# Residue replacements in a minibinder against MraZ

The target was the transcriptional regulator MraZ from Bacillota.

Target sequence: MLGRYDHTIDAKGRIIIPAKYREQMGDKFYVTRGLDECLFVYAPDEWEKFENHIKELPIGSKEARKINRFFFVGATDDEVDRQGRIMIPAHLREYAHLEKNVILAGVGNHLEIWDPATYDAKNNFDDIEDIAESMEGFSF

Starting binder sequence: DLIEELRRIFRDSRSPREIARRVRELMGSPERAPLALFYLAALYAADGDPRSQRKLYRLYQASS

Modelled complex:
């Protein structure tokens, strides 16, 4: 899945999944918190791979339990409606700062849903220089 | 504990390249090293440390 689409989310929290992506991924999707304050959207087979990779960590670890709560407790699944839309629940919309205008991005094995301002901030490379400066004391 | 060792690598390494190298050595496989970076980034996200999360996630993206 590749490309970018500028879309809207309606008052009920529904977003169209473009037909291009539905042809590649099917009509059922899993939605969870993504890194960088976006949402990750998976087809069922990619979701299973994602789950299995996380379950392979040391299961008794306190940190592994944090990762599980971050991704899975708030996760949802949905099938597109007749208009090709899925519902994004309010807690996921709050996490990703989603309002009316959103970006839907294909990033290889999954989709991402972004607030446009968050997308611009996180895909602005100015913070790479700040990161390098913050690590200066370690002889980089 | 694998997670604790990954945290040490992130804290103690001098550069992003050194982090990637040490994670690869620890994990013993080129497929598992990107997963380890992703999981460590997710831990920092869950702990509310977006700067650490971002550094590790960018490294994951470069290694994937």
């Amino acid at each position: 899945m590749l490309g970018r689409y500028d879309h809207t989310i309606d008052a009920k929290g529904r977003i169209i999944i473009p037909a291009k992506y539905r042809e590649q991924m099917g009509d059922k999707f899993y939605v969870t918190r993504g890194l960088d304050e976006c949402l990750f959207v998976y087809a069922p087979d990619e979701w299973e791979k994602f789950e299995n990779h996380i379950k392979e960590l040391p299961i008794g670890s306190k940190e592994a339990r944090k990762i599980n709560r971050f991704f899975f407790v708030g996760a949802t699944d949905d099938e597109v409606d007749r208009q090709g839309r899925i519902m994004i629940p309010a807690h996921l919309r709050e996490y990703a700062h989603l309002e009316k205008n959103v970006i839907l991005a294909g990033v290889g094995n999954h989709l991402e849903i972004w607030d446009p301002a968050t997308y611009d901030a996180k895909n602005n490379f100015d913070d790479i220089e700040d990161i390098a400066e913050s690590m200066e004391g370690f002889s980089f | 504990d694998l997670i604790e060792e990954l945290r040490r690598i992130f804290r103690d390494s001098r550069s992003p390249r050194e982090i990637a190298r040490r994670v690869r050595e620890l994990m013993g496989s080129p497929e598992r090293a990107p997963l380890a970076l992703f999981y460590l980034a997710a831990l920092y996200a869950a702990d509310g440390d977006p700067r650490s999360q971002r550094k590790l996630y960018r490294l994951y993206q470069a290694s994937s």

All structures and binding outcomes were computed predictions, not measurements.

1. The first variant combined Ala20→Phe, Pro30→Leu, Gln53→Glu and Leu59→Ile in the binder, and here predicted binding rose. The pose shifted, and Phe20 reached target Phe140, where alanine had made no lasting contact. Glu53 kept the hydrogen bond from Gln53 to the backbone of target Asp36, but traded the side-chain bond for a close like charge and lost contact with target Leu35. Binder Arg58 switched its salt bridge from target Asp127 to Asp36, while positions 30 and 59 stayed off the interface. The aromatic contact may have outweighed the repulsion, although no replacement was isolated. This variant became the working design.

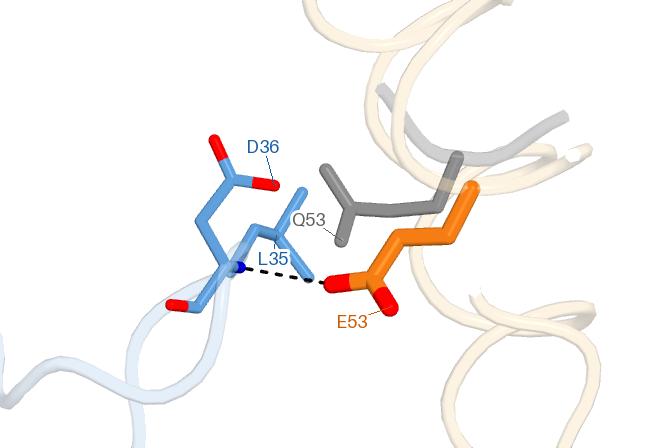
Gln53→Glu is shown beside target Leu35 and Asp36, with the old side chain gray, the new one orange and target residues blue. The close-ups each come from a single predicted structure, whose polar contacts are dashed; only those that persist from model to model count as bonds in the text.

2. The model suggested that Ala36→Leu left affinity lower than before. Like alanine, leucine only grazed target Leu57, and binder Phe20 lost its contact with target Phe140. The extra bulk may have disturbed the fit without adding useful packing. Ala36 was retained.

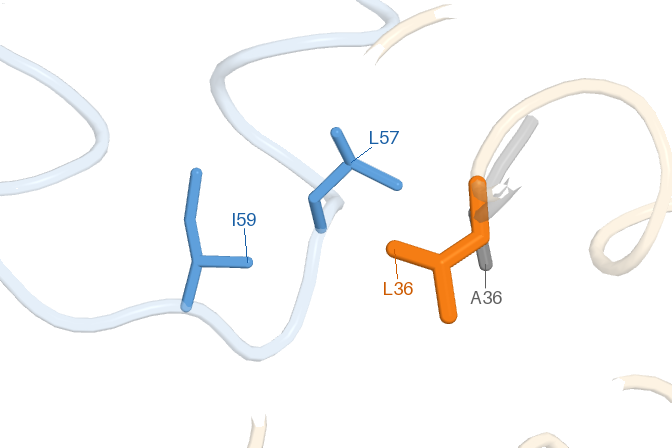
Ala36→Leu is shown with target Leu57 and Ile59.

3. The modelled interface after Leu26→Arg and Pro50→Arg was plausibly more stable. Proline had made no lasting contact, whereas Arg50 lay against target Glu37 and formed a salt bridge with it. Position 26 stayed off the interface. Binder Ala46 gained contact with target Lys66 and Phe70, and binder Arg58 lost its bridge to target Asp36. The new charge pair was a likely contributor, though it was not tested alone. Both replacements entered the working design.

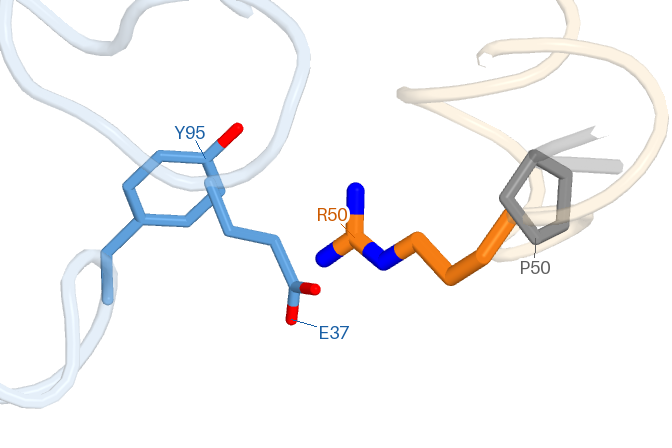
Pro50→Arg is shown with target Glu37 and Tyr95.

4. Tyr39→Val was predicted to render the binder more potent at binding the target. Tyrosine had contacted target Ile54, Leu57 and Ile67 and hydrogen-bonded to the Ile54 backbone. Valine kept only the Leu57 and Ile67 contacts. Those losses did not explain the gain, but a compact branched side chain may have fitted this aliphatic patch more easily. Val39 was carried forward.

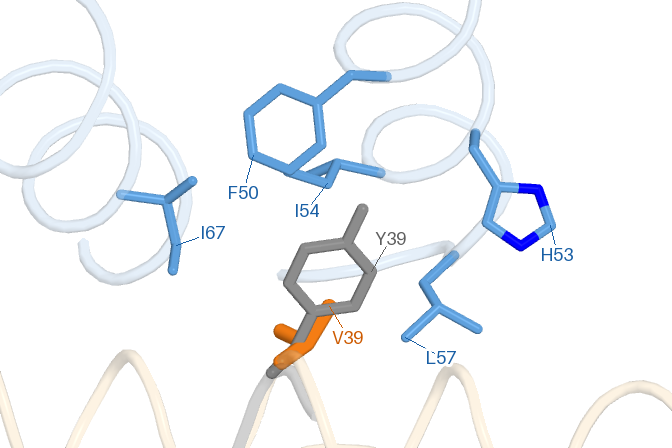
Tyr39→Val is shown with target Ile54, Leu57 and Ile67.

5. Here Asp47→Tyr sharply lowered predicted binding. Aspartate had rested against target Lys66 in a salt bridge, and the variant could not be placed reliably on the target. Loss of the charge pair, the bulk of the ring, or both could have been responsible. The working design kept Asp47.

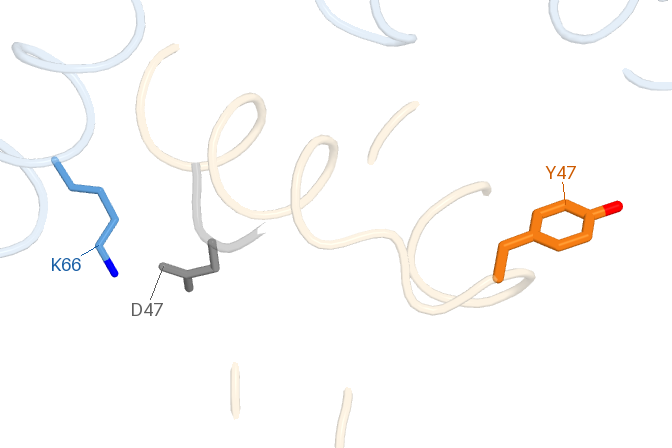
Asp47→Tyr is overlaid on the earlier design's pose beside target Lys66.

6. The model suggested that Ile3→Arg, Arg17→Glu, Leu35→Glu and Gln61→Leu left affinity far lower than before. Position 3 lost its contacts with target Ile59 and Glu63, position 17 left target Phe138, and position 61 no longer brushed target Ile128. Glu35 still met target His53 and Leu57, but put a charge where leucine had offered a nonpolar surface. Lost packing probably contributed, and the set was discarded.

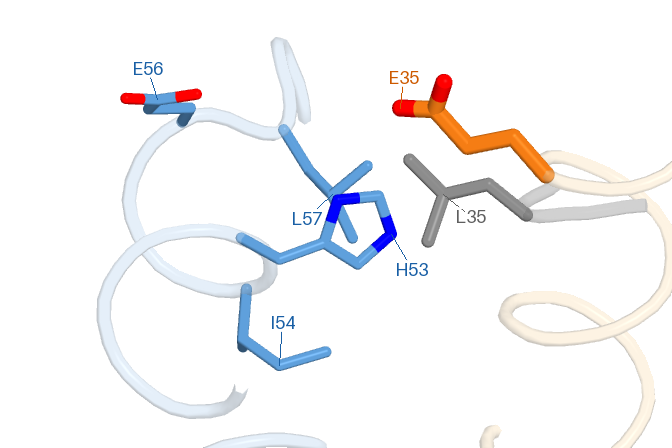
Binder Leu35→Glu is shown with target His53, Glu56 and Leu57.

7. The modelled interface after Ala36→Lys and Arg50→Leu was plausibly much less stable. No dependable binding arrangement emerged. Leucine could not reproduce the salt bridge from Arg50 to target Glu37, and lysine introduced length and charge where alanine had skimmed target Leu57. Either could have mattered, and neither was adopted.

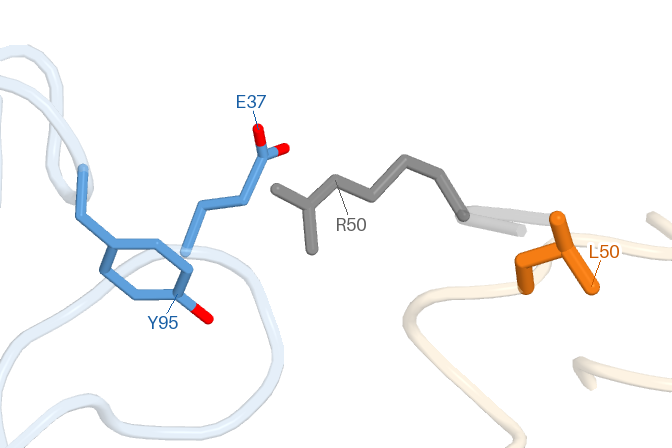
Arg50→Leu is overlaid on the earlier design's pose beside target Glu37 and Tyr95.

8. Arg21→Met, Arg32→Glu, Ala42→Gln and Ala46→Met were predicted to make the binder far less potent at binding the target. Its placement became uncertain. In the working design, Arg21 had contacted target Phe138, and Arg32 had lightly met target Glu56, Leu57 and Pro58. Ala42 had sat against target Phe71, and Ala46 against target Lys66 and Phe70. Longer side chains at these alanine sites may have held the helices apart. None of the replacements was kept.

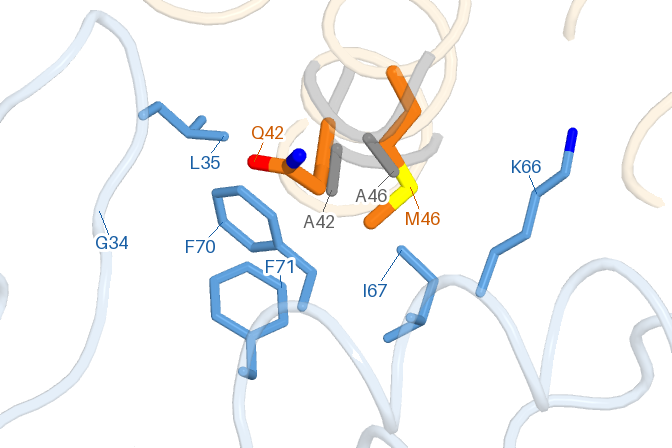
Ala42→Gln and Ala46→Met are shown with target Lys66, Ile67, Phe70 and Phe71.

9. Predicted binding, given Ala36→Ser, stayed level. Serine made the same marginal contact with target Leu57 as alanine. Set beside the leucine variant, this suggested that small size mattered more here than hydrophobicity. The working design was unchanged.

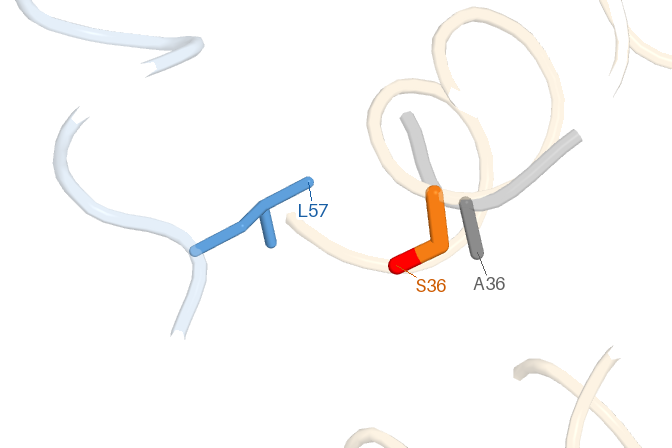
Ala36→Ser is shown with target Leu57.

10. Here Arg54→Lys and Tyr57→Asn kept predicted binding steady. Arg54 had lain against the like-charged target Lys122, whereas Lys54 formed a salt bridge with target Asp127. Asn57 preserved tyrosine's contacts with target Leu35 and Asp36 and added a hydrogen bond to the latter. Binder Pro16 also met target Ser134. The polar gains may have been offset by the cost of shedding water or losing the ring. The pair was not carried forward.

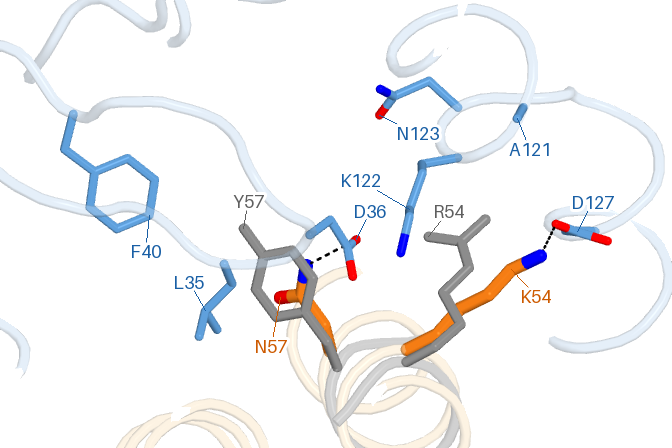
Arg54→Lys and Tyr57→Asn are shown with target Leu35, Asp36, Lys122 and Asp127.

11. The model suggested that Leu35→Arg and Ala42→Gly left affinity about where it was. Arg35 retained leucine's contacts with target His53 and Leu57, adding a hydrogen bond to that histidine and a salt bridge to target Glu56. Gly42 only skimmed target Phe71 and nearby residues, where alanine had sat against the ring. Binder Val39 gained contact with target Ile54, and binder Glu53 with target Leu35. Gains and losses may have cancelled, and the working design stood.

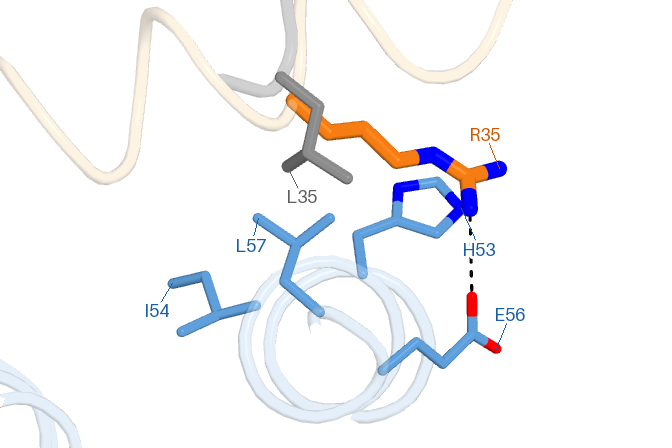
Binder Leu35→Arg is shown with target His53, Glu56 and Leu57.

12. The modelled interface after Ala62→Glu was plausibly as stable as before. Alanine had made only glancing contact with target Ile131 and Met135, and glutamate found no lasting partner, so this peripheral position appeared to contribute little. Ala62 was retained.

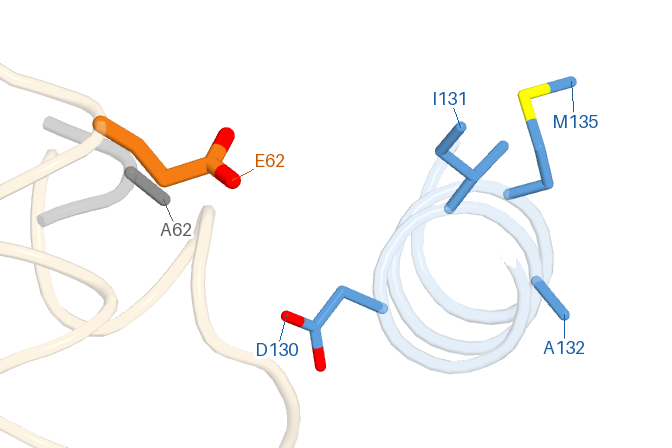
Ala62→Glu is shown with target Ile131 and Met135.

13. Arg17→His was predicted to render the binder neither more nor less potent at binding the target. Both residues lay against target Phe138, as their flat side-chain groups might allow. Histidine added a hydrogen bond to the backbone of target Ser134 without evident benefit. Arg17 remained.

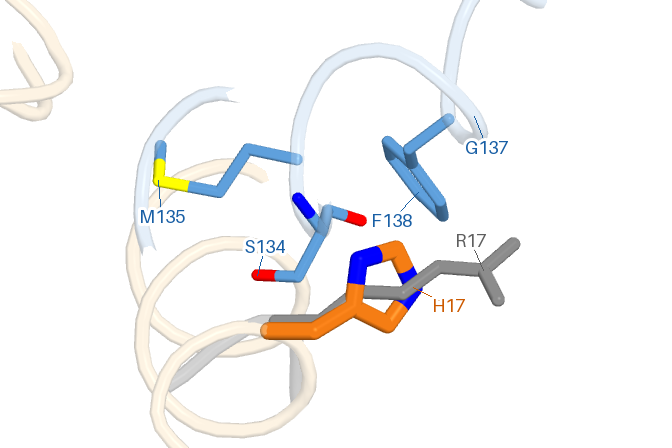
Arg17→His is shown with target Ser134 and Phe138.

14. Predicted binding, given Phe38→Leu and Leu43→Val, dropped. Leu38 still met target Leu35, Phe40 and Phe50 but no longer reached Phe71. Val43 kept target Ile67 but lost Glu63 and Lys66. Packing also lapsed between binder Ala46 and target Phe70, and between binder Asp47 and target Lys66. New contacts from binder Leu2 to target Leu57 and Pro58, and a salt bridge from binder Arg7 to target Glu63, did not compensate. The smaller side chains probably underfilled the interface, and both were rejected.

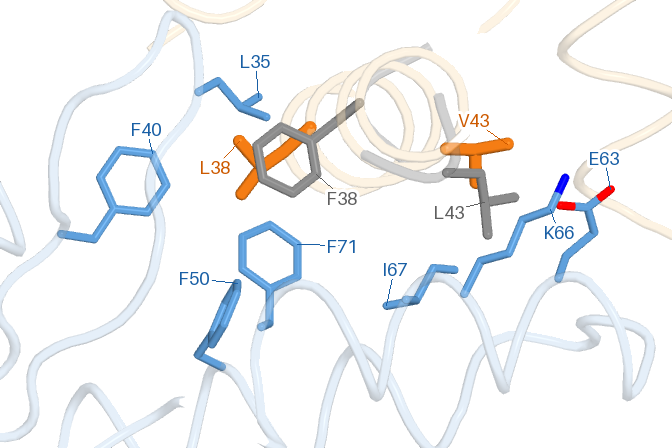
Phe38→Leu and Leu43→Val are shown with target Phe40, Phe50, Lys66, Ile67 and Phe71.

15. Here Arg21→Ser, Met27→Tyr, Ala36→Glu and Ala62→Ser greatly lowered predicted binding. The model gave no trustworthy arrangement for the complex. Previously, Arg21 had contacted target Phe138, Met27 and Ala36 had grazed target Leu57, and Ala62 had brushed target Ile131 and Met135. The result fitted a preference for a small residue at position 36, but did not isolate it. The working design was retained.

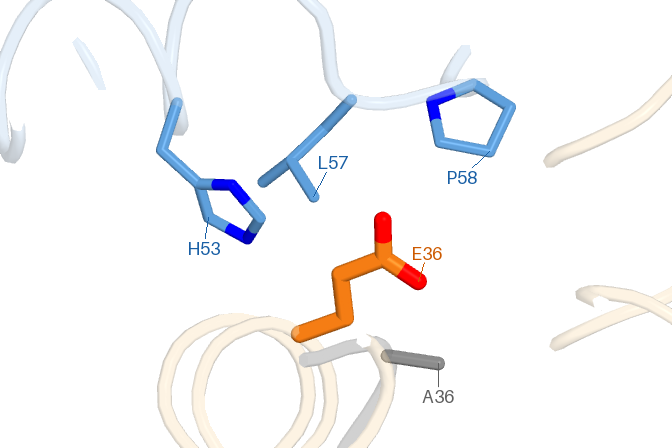
Ala36→Glu is shown with target His53, Leu57 and Pro58.

16. The modelled interface after Leu35→Ile, Leu43→Val, Ala46→Phe and Glu53→Leu was plausibly far less stable. The new contacts could not be established reliably. Phenylalanine may have crowded target Lys66 and Phe70, against which alanine had fitted. The other replacements altered side chains that had met target His53 and Leu57 (position 35), Glu63, Lys66 and Ile67 (position 43), and the Asp36 backbone (position 53). All were discarded.

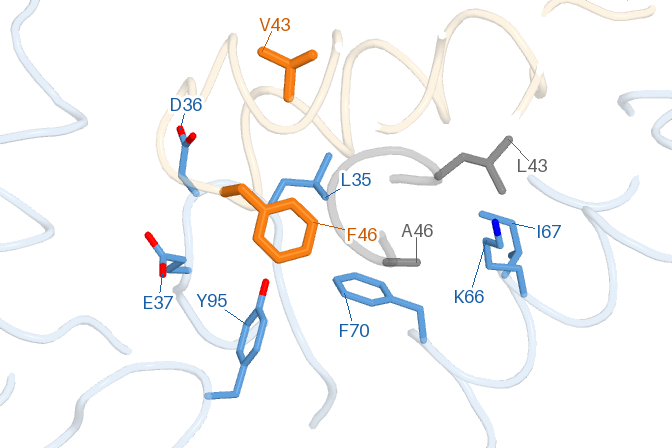
Ala46→Phe and Leu43→Val are overlaid on the earlier design's pose beside target Lys66, Ile67 and Phe70.

17. Ile3→Arg, Arg21→Tyr, Leu35→Arg and Gln61→Phe were predicted to make the binder much less potent at binding the target. Arg3 and Arg35 formed salt bridges with target Glu63 and Glu56, respectively, but gave up target Ile59 and Leu57. Tyr21 reached target Phe140 as well as Phe138, while position 61 still only brushed target Ile128. Binder Arg17 gained a hydrogen bond to the target Ser134 backbone, and binder Asp47 lost its packing against target Lys66. Lost nonpolar contact may have outweighed the additions, though the contacts did not explain so large a decline. The variant was set aside.

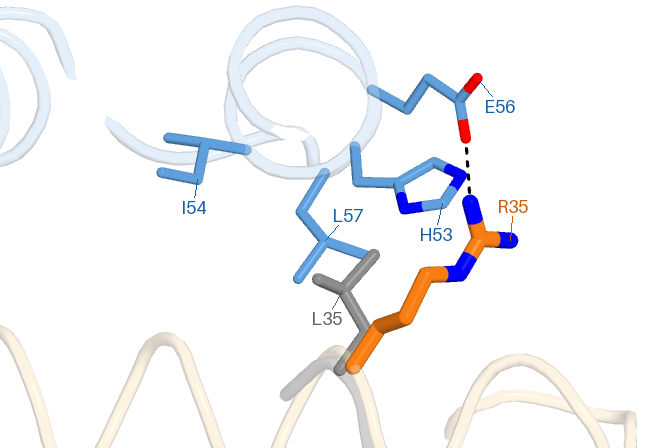
Binder Leu35→Arg is shown with target His53, Ile54, Glu56 and Leu57.

18. Predicted binding, given Leu37→Tyr and Phe38→Leu, dropped steeply. Position 37 had no lasting target contact in either form. Leu38 kept target Leu35, Phe50 and Phe71 but lost Phe40. Binder Ala46 withdrew from target Lys66 and Phe70, and binder Asp47 lost packing against the same lysine. Binder Pro16, Ala41 and Ala42 newly met target Glu136, Leu35 and Phe70, respectively. As in variant 14, leucine may have filled the aromatic pocket poorly, and Tyr37 may also have disturbed the binder's own fold. Neither was adopted.

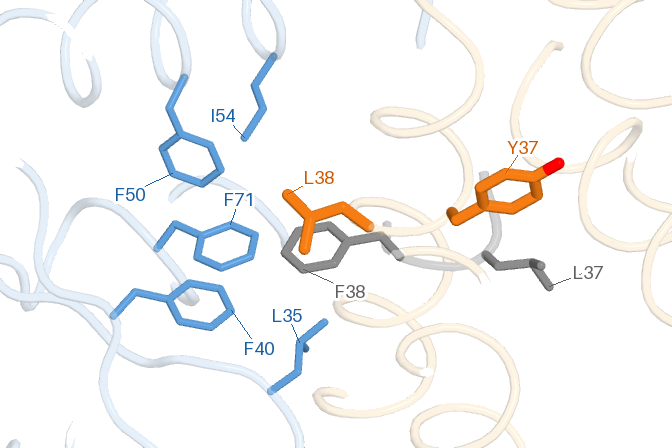
Phe38→Leu and Leu37→Tyr are shown with target Leu35, Phe40, Phe50 and Phe71.

The best design overall was variant 4, which was predicted to bind far better than the starting binder. It carried Ala20→Phe, Leu26→Arg, Pro30→Leu, Tyr39→Val, Pro50→Arg, Gln53→Glu and Leu59→Ile.

Final binder sequence: DLIEELRRIFRDSRSPREIFRRVRERMGSLERAPLALFVLAALYAADGDRRSERKLYRIYQASS

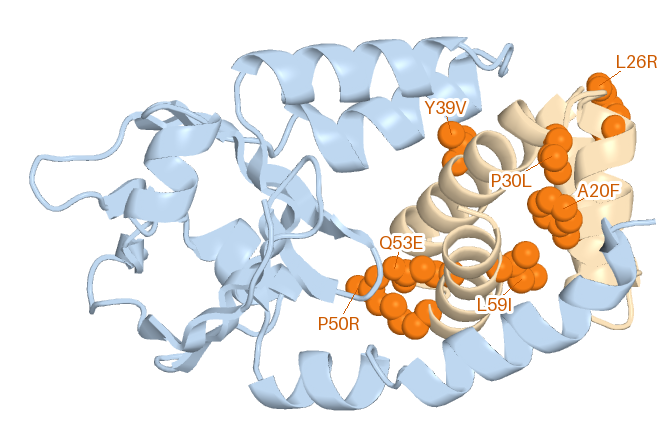
The final complex is shown with the target pale blue, the binder pale orange and side chains that differ from the start as orange spheres.

The predictions favored a closely fitted nonpolar face on the binder's third helix. This comprised an aromatic Phe38 among target Leu35, Phe40, Phe50 and Phe71, a compact Val39 against target Leu57 and Ile67, and a longer aliphatic Leu43 spanning target Glu63, Lys66 and Ile67. Small residues at positions 42, 45 and 46 covered target Phe70 and Phe71. Around this face, the favored design paired binder Asp47, Arg50 and Arg58 with the opposite charges of target Lys66, Glu37 and Asp127. Binder Ile3 added nonpolar contact with target Ile59, as did binder Phe20 with target Met135 and Phe138 in the final model.

The predictions argued against tyrosine in place of Asp47 and against bulk at position 36. On the weaker evidence of combined replacements, they also disfavored shrinking Phe38 or Leu43, enlarging Ala42 or Ala46, removing Arg50, and placing arginine at position 3. Positions 17, 54, 57 and 62 tolerated some change, but extra hydrogen bonds or salt bridges at the margins did not reliably raise predicted affinity.